A protein surface made largely of loops poses an awkward chemical problem. Its glycines offer no side chains to grip, and any backbone group that a binder buries loses its water and needs another partner. The site considered here was such a surface, on a NIPSNAP domain-containing protein from Actinomycetes, and the binder was an antibody Fv.

Target: MSYRHQILRNLKFGTLADFVGAEKEKNALRIQAGLTPYAIWSPAFGGLHHLVLEAEFESMAAFEAEHLAAKAIDGIAALNARQLECVIEGTAQDRMQRLSLEAGQA

Starting Fv: VH: EVQLVESGGGLVQPGGSLRLSCAASGFTFSDYYMNWVRQAPGKGLEWVGQIDNKADGSTTHYAESVKGRFTISRDDSKNSLYLQMNSLKTEDTAVYYCARNAEDSFEGFDYWGQGTTVTVSS VL: DIVMTQTPLSLSVTPGQPASISCKSSQSLNILEDRNFLNWVLQKPGQSPQRLIYEATNRDSGVPDRFSGSGSGTDFTLKISRVEAEDVGVYYCMQYLDWITFGQGTKLEIK

Backbone model:
């Protein structure tokens, strides 16, 4: 796997359960559609409400195809809207990274 | 050392107003979420509300019992937290504590002040 | 709101004997598999509250190892393996998953 998508979200106080619950529902829909589910990473220390969602893809084309397929799933738009209400405005970030063999020496 | 010192408590009539202050020292105040917690005489602890740190926009959140009547604010240049209490009721009689969210995980409150007493009585 | 229920509300213990306090939540506090959003807080007589246990099981700095927290989901327990005179006070459980709510408190006394 050569590409990693990270979704960084800073959540409003009291919304952690709503956000995580919606992400679990989205993952169930992704799995049913044969798409890649996202892992949830929470801080080992620091701001507990600062989450990272992460998934890996073979290529940018694979990511783009899965992104379009996921948008077409019934119920995804509603779950995304639920999650948007949990996020502190102006703090959302996404990162797409690829594996660099130049850093991976033996 | 971390210190939180509340002040501004007193006797007030129902329908009145009062402003509490919490002076913070020993840490970078603007980095921390801050809370008010109260304890009515002979009763347990009740969370009143929270204000986010500067980076998260200093947004406020309130318990339903005080929403619309109480306002939390902060002045990061003065390392101070405030609670403006309006339309006070006898059930607002309590010791009011300021409390800091634990830095390491938002695992509740790691430091509490000594409290200031508010009495709402005719 | 998530309701926190403590039992017993009052506990009288002979010094050196164990004590156990139960806390039950109206909803699961384990939305993430490895974390329970529950603290134990102690208020000694005439003092401000202080955190004792975080994430259900972790002792705060300076808390003696005779204190232990256990449980997951909706059922949590604080145990004191050997009660000492300095342990007198009111013990609260507190959830921080959905806003913040406290249990009613358990008053621990020495008999």
């Amino acid at each position: 796997m050569s590409y990693r998508h990270q979704i960084l979200r800073n959540l409003k106080f009291g919304t952690l359960a709503d956000f995580v619950g919606a992400e679990k529902e989205k993952n169930a829909l992704r799995i049913q559609a044969g798409l890649t589910p996202y892992a949830i990473w929470s801080p080992a220390f620091g701001g507990l409400h600062h989450l990272v969602l992460e998934a890996e893809f073979e290529s940018m084309a694979a990511f783009e195809a899965e992104h379009l397929a996921a948008k077409a799933i019934d119920g995804i738009a509603a779950l995304n809207a639920r999650q948007l209400e949990c996020v502190i405005e102006g703090t959302a970030q996404d990162r797409m990274q690829r594996l660099s063999l130049e850093a991976g020496q033996a | 050392e971390v210190q939180l010192v509340e002040s501004g408590g007193g006797l007030v009539q129902p329908g009145g107003s009062l402003r509490l202050s919490c002076a913070a020292s020993g840490f970078t105040f603007s980095d921390y979420y801050m809370n008010w917690v109260r304890q009515a005489p002979g009763k347990g602890l009740e969370w009143v509300g929270q204000i986010d740190n500067k980076a998260d926009g200093s947004t406020t959140h309130y318990a339903e019992s005080v929403k619309g009547r109480f306002t939390i604010s902060r002045d990061d240049s003065k390392n101070s937290l405030y609670l403006q209490m309006n339309s006070l009721k006898t059930e607002d009689t309590a010791v009011y504590y300021c409390a800091r969210n634990a830095e390491d995980s938002f695992e509740g409150f790691d430091y509490w002040g000594q409290g200031t007493t508010v009495t709402v009585s005719s | 709101d998530i309701v926190m229920t403590q039992t017993p509300l009052s506990l009288s213990v002979t010094p050196g004997q164990p004590a156990s306090i139960s806390c039950k939540s109206s909803q699961s506090l384990n939305i993430l598999e490895d974390r329970n959003f529950l603290n134990w807080v102690l208020q000694k007589p005439g003092q401000s509250p202080q955190r004792l246990i975080y994430e259900a099981t972790n002792r705060d700095s300076g808390v003696p190892d005779r204190f232990s927290g256990s449980g997951s989901g909706t059922d949590f327990t604080l145990k004191i393996s050997r009660v000492e005179a300095e342990d007198v006070g009111v013990y609260y459980c507190m959830q921080y998953l959905d806003w913040i709510t406290f249990g009613q408190g358990t008053k621990l006394e020495i008999k």

All structures were predicted, and all changes in binding were computed from them rather than measured. H: and L: mark the antibody's heavy and light chains, each numbered sequentially, and target residues carry no prefix. Each candidate was compared with its parent, the best design up to that point.

The first candidate combined H:Asp104Thr, H:Ser105Tyr and H:Phe106Thr in CDR-H3. The starting Fv could not be placed reliably on the target, so the contacts of its residues were unknown. With these mutations, the complex was predicted to form less readily. The placement stayed uncertain, leaving no structural explanation.

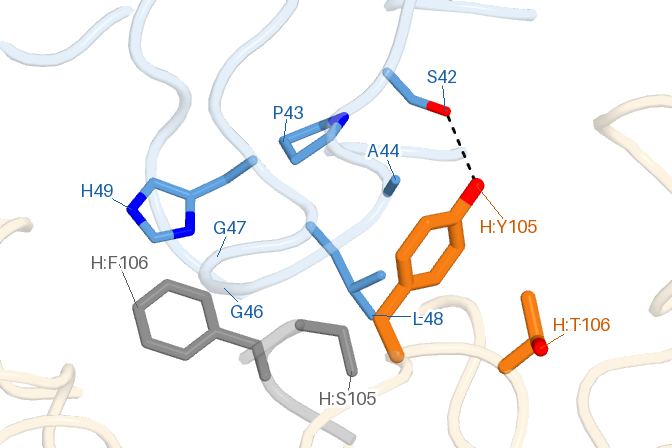
H:Ser105Tyr and H:Phe106Thr near target Ser42 to Ala44 and Gly46 to His49, with old side chains gray, new ones orange and target residues blue. In every panel, a dashed line is a polar contact in that particular model; the text follows the consensus of the predictions, so the two can differ.

L:Asp98Asn replaced a CDR-L3 carboxylate with a neutral amide. In the model, the binder held the target about as firmly, and the parent was kept. The asparagine only grazed Gly14.

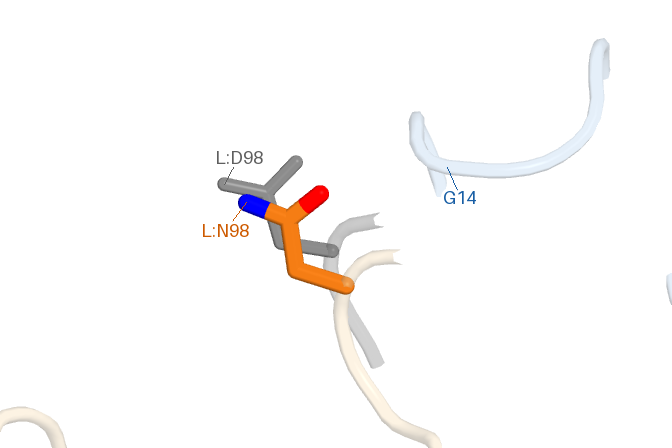
L:Asp98Asn beside target Gly14.

H:Glu103Thr, H:Asp104Val, L:Arg35Leu and L:Leu97Asn removed charges from CDR-H3 and CDR-L1 and made CDR-L3 more polar. Their computed effect on binding was unfavorable. No dependable binding geometry emerged to show why.

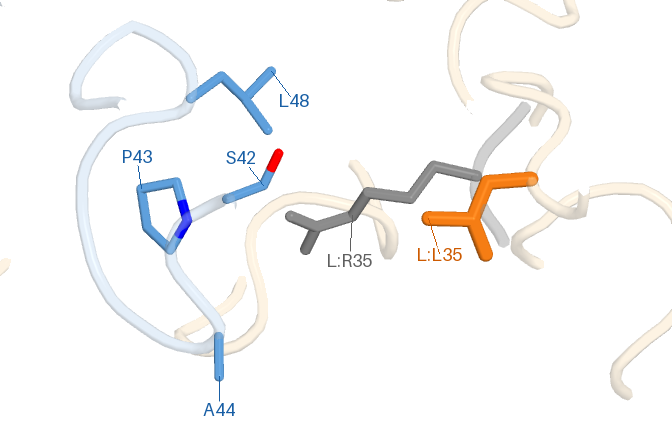
L:Arg35Leu with target Ser42, Pro43, Ala44 and Leu48.

H:Gln50Phe and H:Asp56Phe put aromatic rings into CDR-H2, while H:Asp104Tyr and H:Phe106Thr relocated one within CDR-H3. For this candidate, predicted affinity fell relative to the parent. Where the rings lay on the target remained unclear.

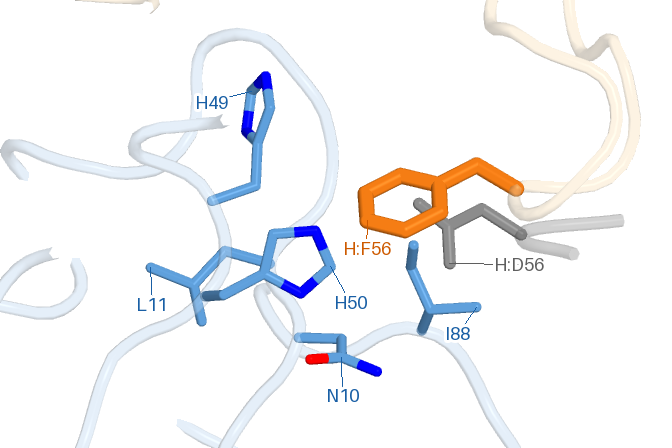
H:Asp56Phe with target Asn10, Leu11, His49, His50 and Ile88.

H:Ser105Gln exchanged a short hydroxyl side chain in CDR-H3 for a longer amide. The prediction for binding: essentially no effect. Its contacts could not be assigned, and the serine stayed.

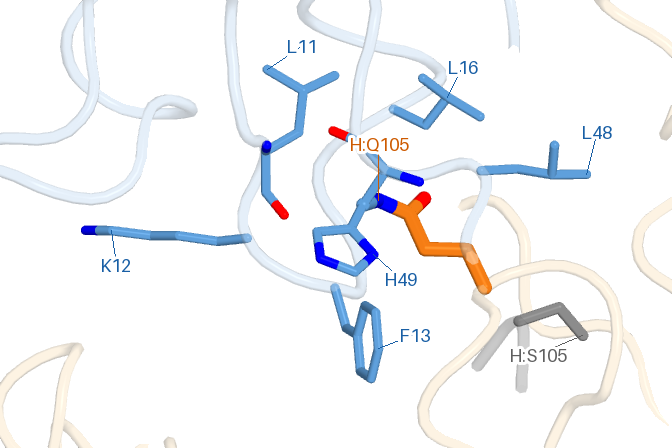
H:Ser105Gln near target Phe13, Leu16, Leu48 and His49, with the parent overlaid on the candidate's pose.

L:Ile31Tyr replaced a branched aliphatic side chain in CDR-L1 with a phenol. The complex was expected to form less readily. The structure was too uncertain to blame either bulk or polarity.

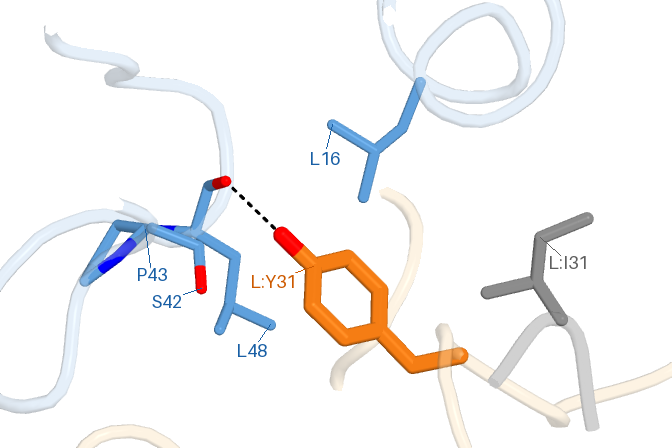
L:Ile31Tyr near target Leu16, Ser42, Pro43 and Leu48, with the parent overlaid on the candidate's pose.

H:Tyr33Phe in CDR-H1 came with H:Gln50Phe, H:Asp104Gln and L:Arg35Ser, together removing a phenolic hydroxyl and two charges. The modelled binder held the target less firmly. Again there was no trustworthy structure to interpret.

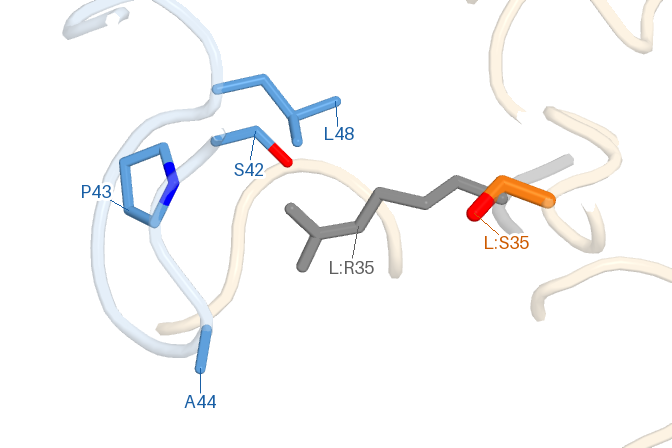
L:Arg35Ser with target Ser42, Pro43, Ala44 and Leu48.

H:Asp104Met traded a CDR-H3 carboxylate for a flexible, nonpolar thioether. Its effect on binding was predicted to be favorable, and this candidate became the parent. The Fv could now be placed on the target, although the methionine merely brushed Gly47, too little to explain the gain. Methionine may have been cheaper to withdraw from water than aspartate. Threonine, valine, tyrosine and glutamine had also removed this charge, but only alongside other mutations that could have masked a benefit.

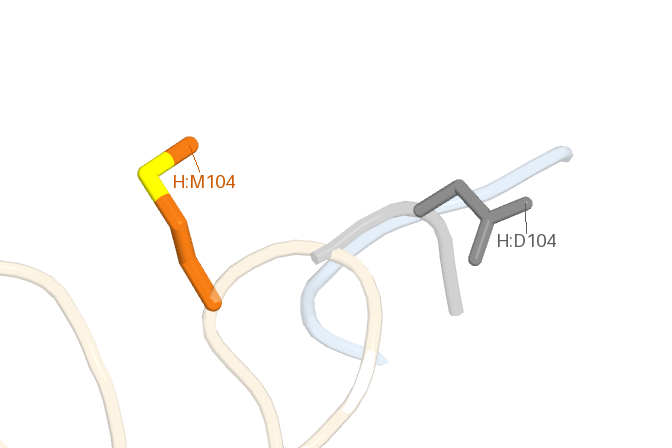
H:Asp104Met, with the parent overlaid on the candidate's pose and no target residue near enough to draw.

The next candidate carried H:Tyr33Gln, L:Arg35Ala and, in CDR-L3, L:Ile100Met. In the parent, the tyrosine hydrogen-bonded to His49, the arginine bonded to Ser42 and the Pro43 backbone, and the isoleucine rested against Phe13. Predicted affinity rose sharply, and all three mutations were carried forward.

The Fv shifted on the target. H:Gln33 lay against Gly46, L:Met100 stayed with Phe13, and L:Ala35 made no lasting contact. H:Met104 now met Phe45, while H:Ser105 and H:Asp56 gave up contacts with Gly47 and Ile88 for hydrogen bonds to the backbones of Pro43 and Gly47, respectively. H:Phe106 left Phe13. Removing the long arginine may have freed the Pro43 backbone for CDR-H3, but no mutation was isolated, and leucine and serine at this position had not rescued earlier combinations.

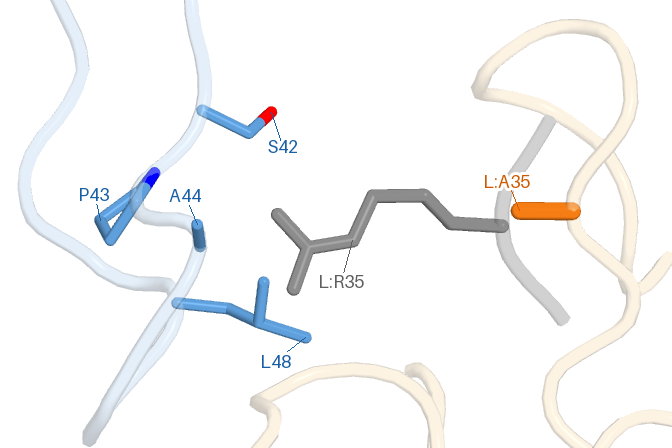
L:Arg35Ala with target Ser42, Pro43, Ala44 and Leu48.

H:Gln33Tyr and L:Met100Ile restored two starting residues, accompanied by H:Asp52Glu in CDR-H2 and L:Trp99Ser in CDR-L3. The glutamine had touched Gly46, the methionine Phe13, and the tryptophan Phe13 and Gly14, while the aspartate had no consistent partner. The computed verdict: favorable, making this the new parent.

H:Tyr33 covered Gly46 and Gly47 and hydrogen-bonded to His50, which H:Glu52 also touched and bonded to. Glycines let a flat ring approach the backbone, and glutamate's extra methylene plausibly supplied the reach to the histidine. L:Ser99 touched Phe13, whereas L:Ile100 had no stable contact. Elsewhere L:Ile31 gained Leu16, L:Leu32 gained Leu48 and L:Asp98 gained His49, though H:Asp56 and H:Ser105 lost bonds to the backbone from Phe45 to Gly47. The credit belonged to the set as a whole.

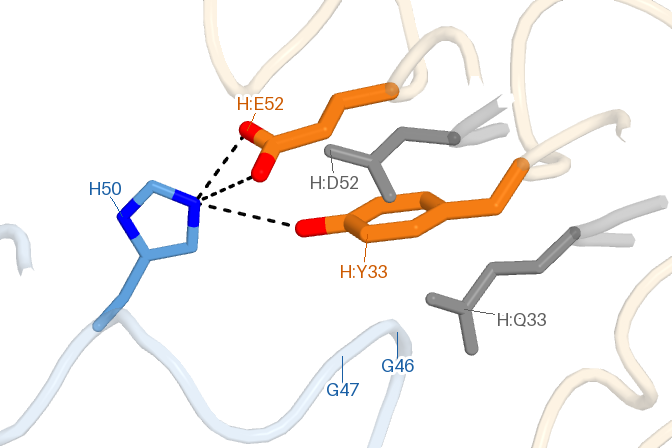
H:Gln33Tyr and H:Asp52Glu with target Gly46, Gly47 and His50.

H:Glu52Met, H:Ser105Asp, L:Leu97Arg and L:Asp98Leu were made together. The glutamate had bonded to His50, the serine to the Pro43 and Ala44 backbone, and the aspartate to His49 and the backbone of Gly14, Thr15 and Leu16. The leucine had leaned on Leu16. The complex was predicted to form far less readily, and it no longer had a reliable geometry. Replacing several hydrogen-bonding side chains while putting a charge beside Leu16 was a likely cause.

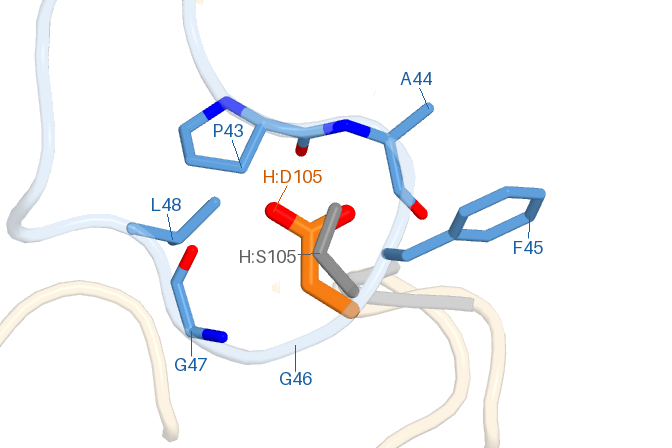
H:Ser105Asp near target Pro43 to Leu48, with the candidate overlaid on the parent's pose.

Another candidate joined H:Glu103Gln and H:Met104Arg, both at Phe45, with L:Asp98Asn, at His49 and the Gly14 to Leu16 backbone, and L:Ser99Thr, at Phe13. In the model, it held the target less firmly. The Phe45 and Phe13 contacts survived, as did the main-chain bond from H:Gln103 to Gly46. The asparagine bonded to the backbone of Gly14, Leu16 and Ala17 but lost Thr15 and His49, and CDR-L1 lost packing against Leu16 and Leu48. Backbone NH groups near the start of a helix often favor a carboxylate, which may have mattered here. The same exchange had been neutral in the starting Fv, perhaps because that arrangement had not yet formed.

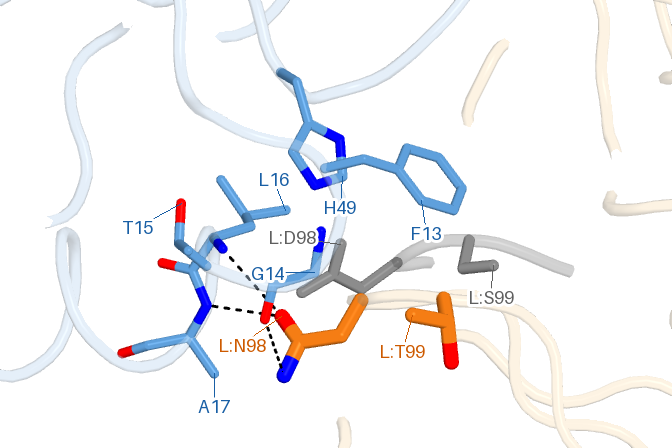
L:Asp98Asn and L:Ser99Thr with target Phe13 to Ala17 and His49.

L:Asp98Asn and L:Ser99Thr were then combined with H:Ser105Asp, replacing the serine that bonded to the Pro43 and Ala44 backbone. The predicted effect was strongly unfavorable. The light-chain pair made the same contacts as in the previous candidate. H:Asp105 kept the main-chain bond to Ala44 and touched Leu48, but the serine's side-chain bonds were gone. A hydroxyl can donate to backbone carbonyls and a carboxylate cannot, which could account for the steeper loss, although the mutation was never tested alone.

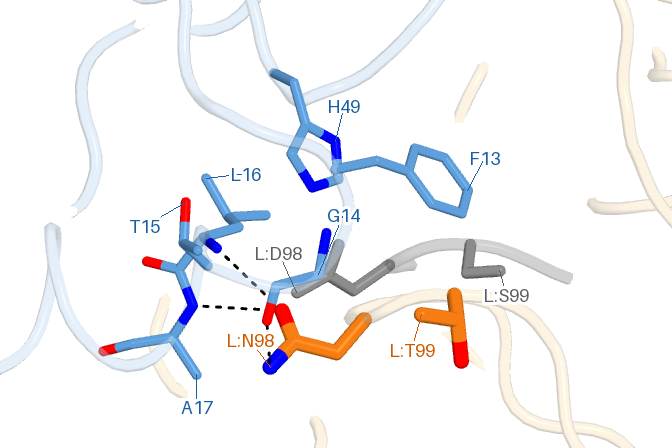
L:Asp98Asn and L:Ser99Thr beside target Phe13, Gly14, Thr15, Leu16, Ala17 and His49.

L:Leu32Ile and L:Glu33Asp in CDR-L1 came with L:Tyr96Pro in CDR-L3. The leucine had pressed against Leu48, the tyrosine had skimmed it, and the glutamate had no regular partner. Computed affinity fell steeply. L:Ile32 met Leu16 instead of Leu48, the other new residues made no persistent contact, and H:Asp56 lost His50. These changes hardly explained so large a drop, but proline may have distorted the loop carrying L:Asp98.

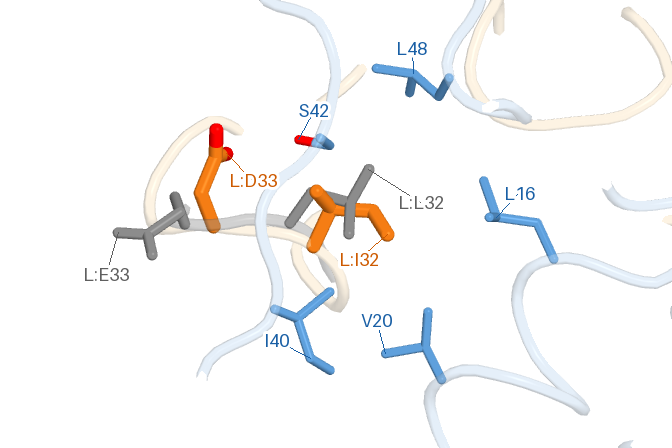
L:Leu32Ile and L:Glu33Asp with target Leu16, Val20, Ile40, Ser42 and Leu48.

H:Tyr33His, H:Asp56Leu, L:Leu32Lys and L:Phe37Trp altered both chains. The tyrosine had engaged Gly46, Gly47 and His50, the aspartate His50, and both CDR-L1 residues Leu48. The prediction for binding: strongly unfavorable. The new contacts could not be determined, though a charge and a larger ring beside Leu48 may have disrupted the nonpolar fit.

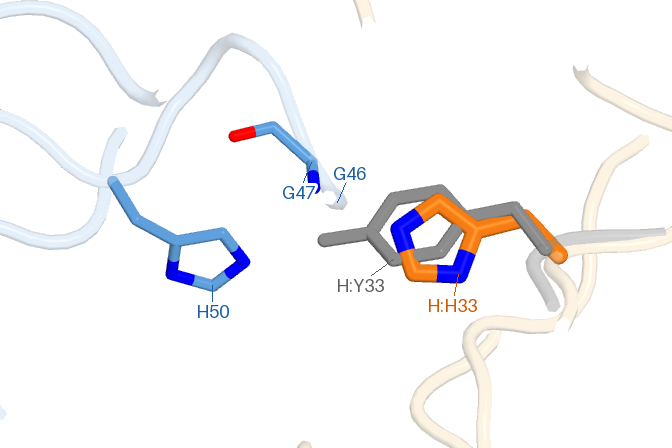
H:Tyr33His with target Gly46, Gly47 and His50.

H:Tyr33Gln and L:Asp98Asn were combined with L:Asp60Ala in CDR-L2. The tyrosine had spanned Gly46, Gly47 and His50, L:Asp98 had held Gly14 to Leu16 and His49, and L:Asp60 had no settled contact. The complex was expected to form less readily. The glutamine bonded only to the Gly46 backbone, the asparagine bonded to the backbone of Gly14 and Ala17, and the alanine stayed unengaged. Losing bonds to both histidines probably contributed. H:Gln33 had earlier belonged to a favorable set, so its effect may have depended on its neighbors.

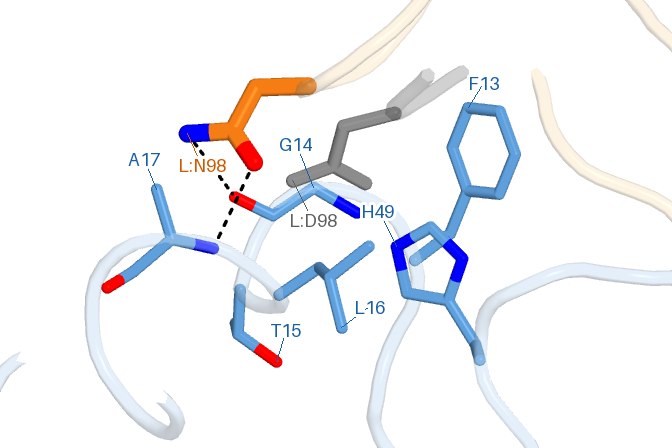
L:Asp98Asn with target Phe13 to Ala17 and His49.

The best design of the series was the tenth candidate, with a confidently modelled interface and predicted binding far better than that of the starting Fv. Its net mutations were H:Asp52Glu, H:Asp104Met, L:Arg35Ala and L:Trp99Ser.

Final Fv: VH: EVQLVESGGGLVQPGGSLRLSCAASGFTFSDYYMNWVRQAPGKGLEWVGQIENKADGSTTHYAESVKGRFTISRDDSKNSLYLQMNSLKTEDTAVYYCARNAEMSFEGFDYWGQGTTVTVSS VL: DIVMTQTPLSLSVTPGQPASISCKSSQSLNILEDANFLNWVLQKPGQSPQRLIYEATNRDSGVPDRFSGSGSGTDFTLKISRVEAEDVGVYYCMQYLDSITFGQGTKLEIK

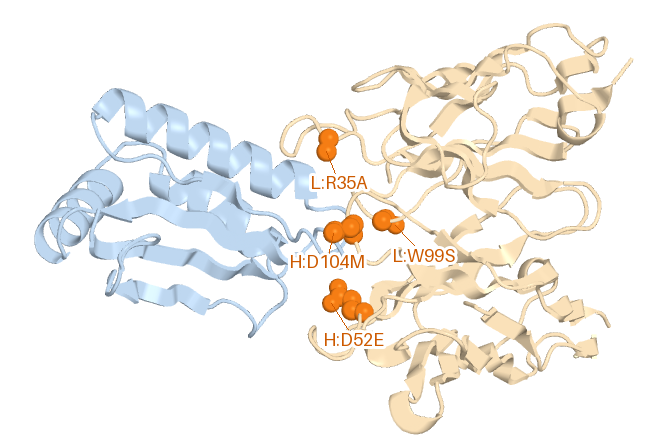
The whole final complex, with the target pale blue, the binder pale orange and side chains that differ from the start as orange spheres.

Overall, the predictions favored short polar side chains matched to the target's backbone: a hydroxyl at H:Ser105 for Pro43 and Ala44, and a carboxylate at L:Asp98 for Gly14 to Leu16 and His49. They favored the ring of H:Tyr33 over Gly46 and Gly47, sharing His50 with H:Glu52. Packing surrounded these bonds, with H:Met104 and H:Glu103 on Phe45, L:Leu32 and L:Phe37 on Leu48, and L:Ile31 and L:Leu97 on Leu16. Phe13 was met by the small L:Ser99 and the framework residues H:Trp47 and H:His61, and a small residue at L:Ala35 suited this arrangement.

The predictions argued against aspartate in place of H:Met104 or H:Ser105, loss of the L:Asp98 carboxylate from the established interface, positive charges at the nonpolar contacts, and proline in place of L:Tyr96. Only the preference for methionine over aspartate rested on a single mutation, and the rest was inferred from combinations and modelled contacts.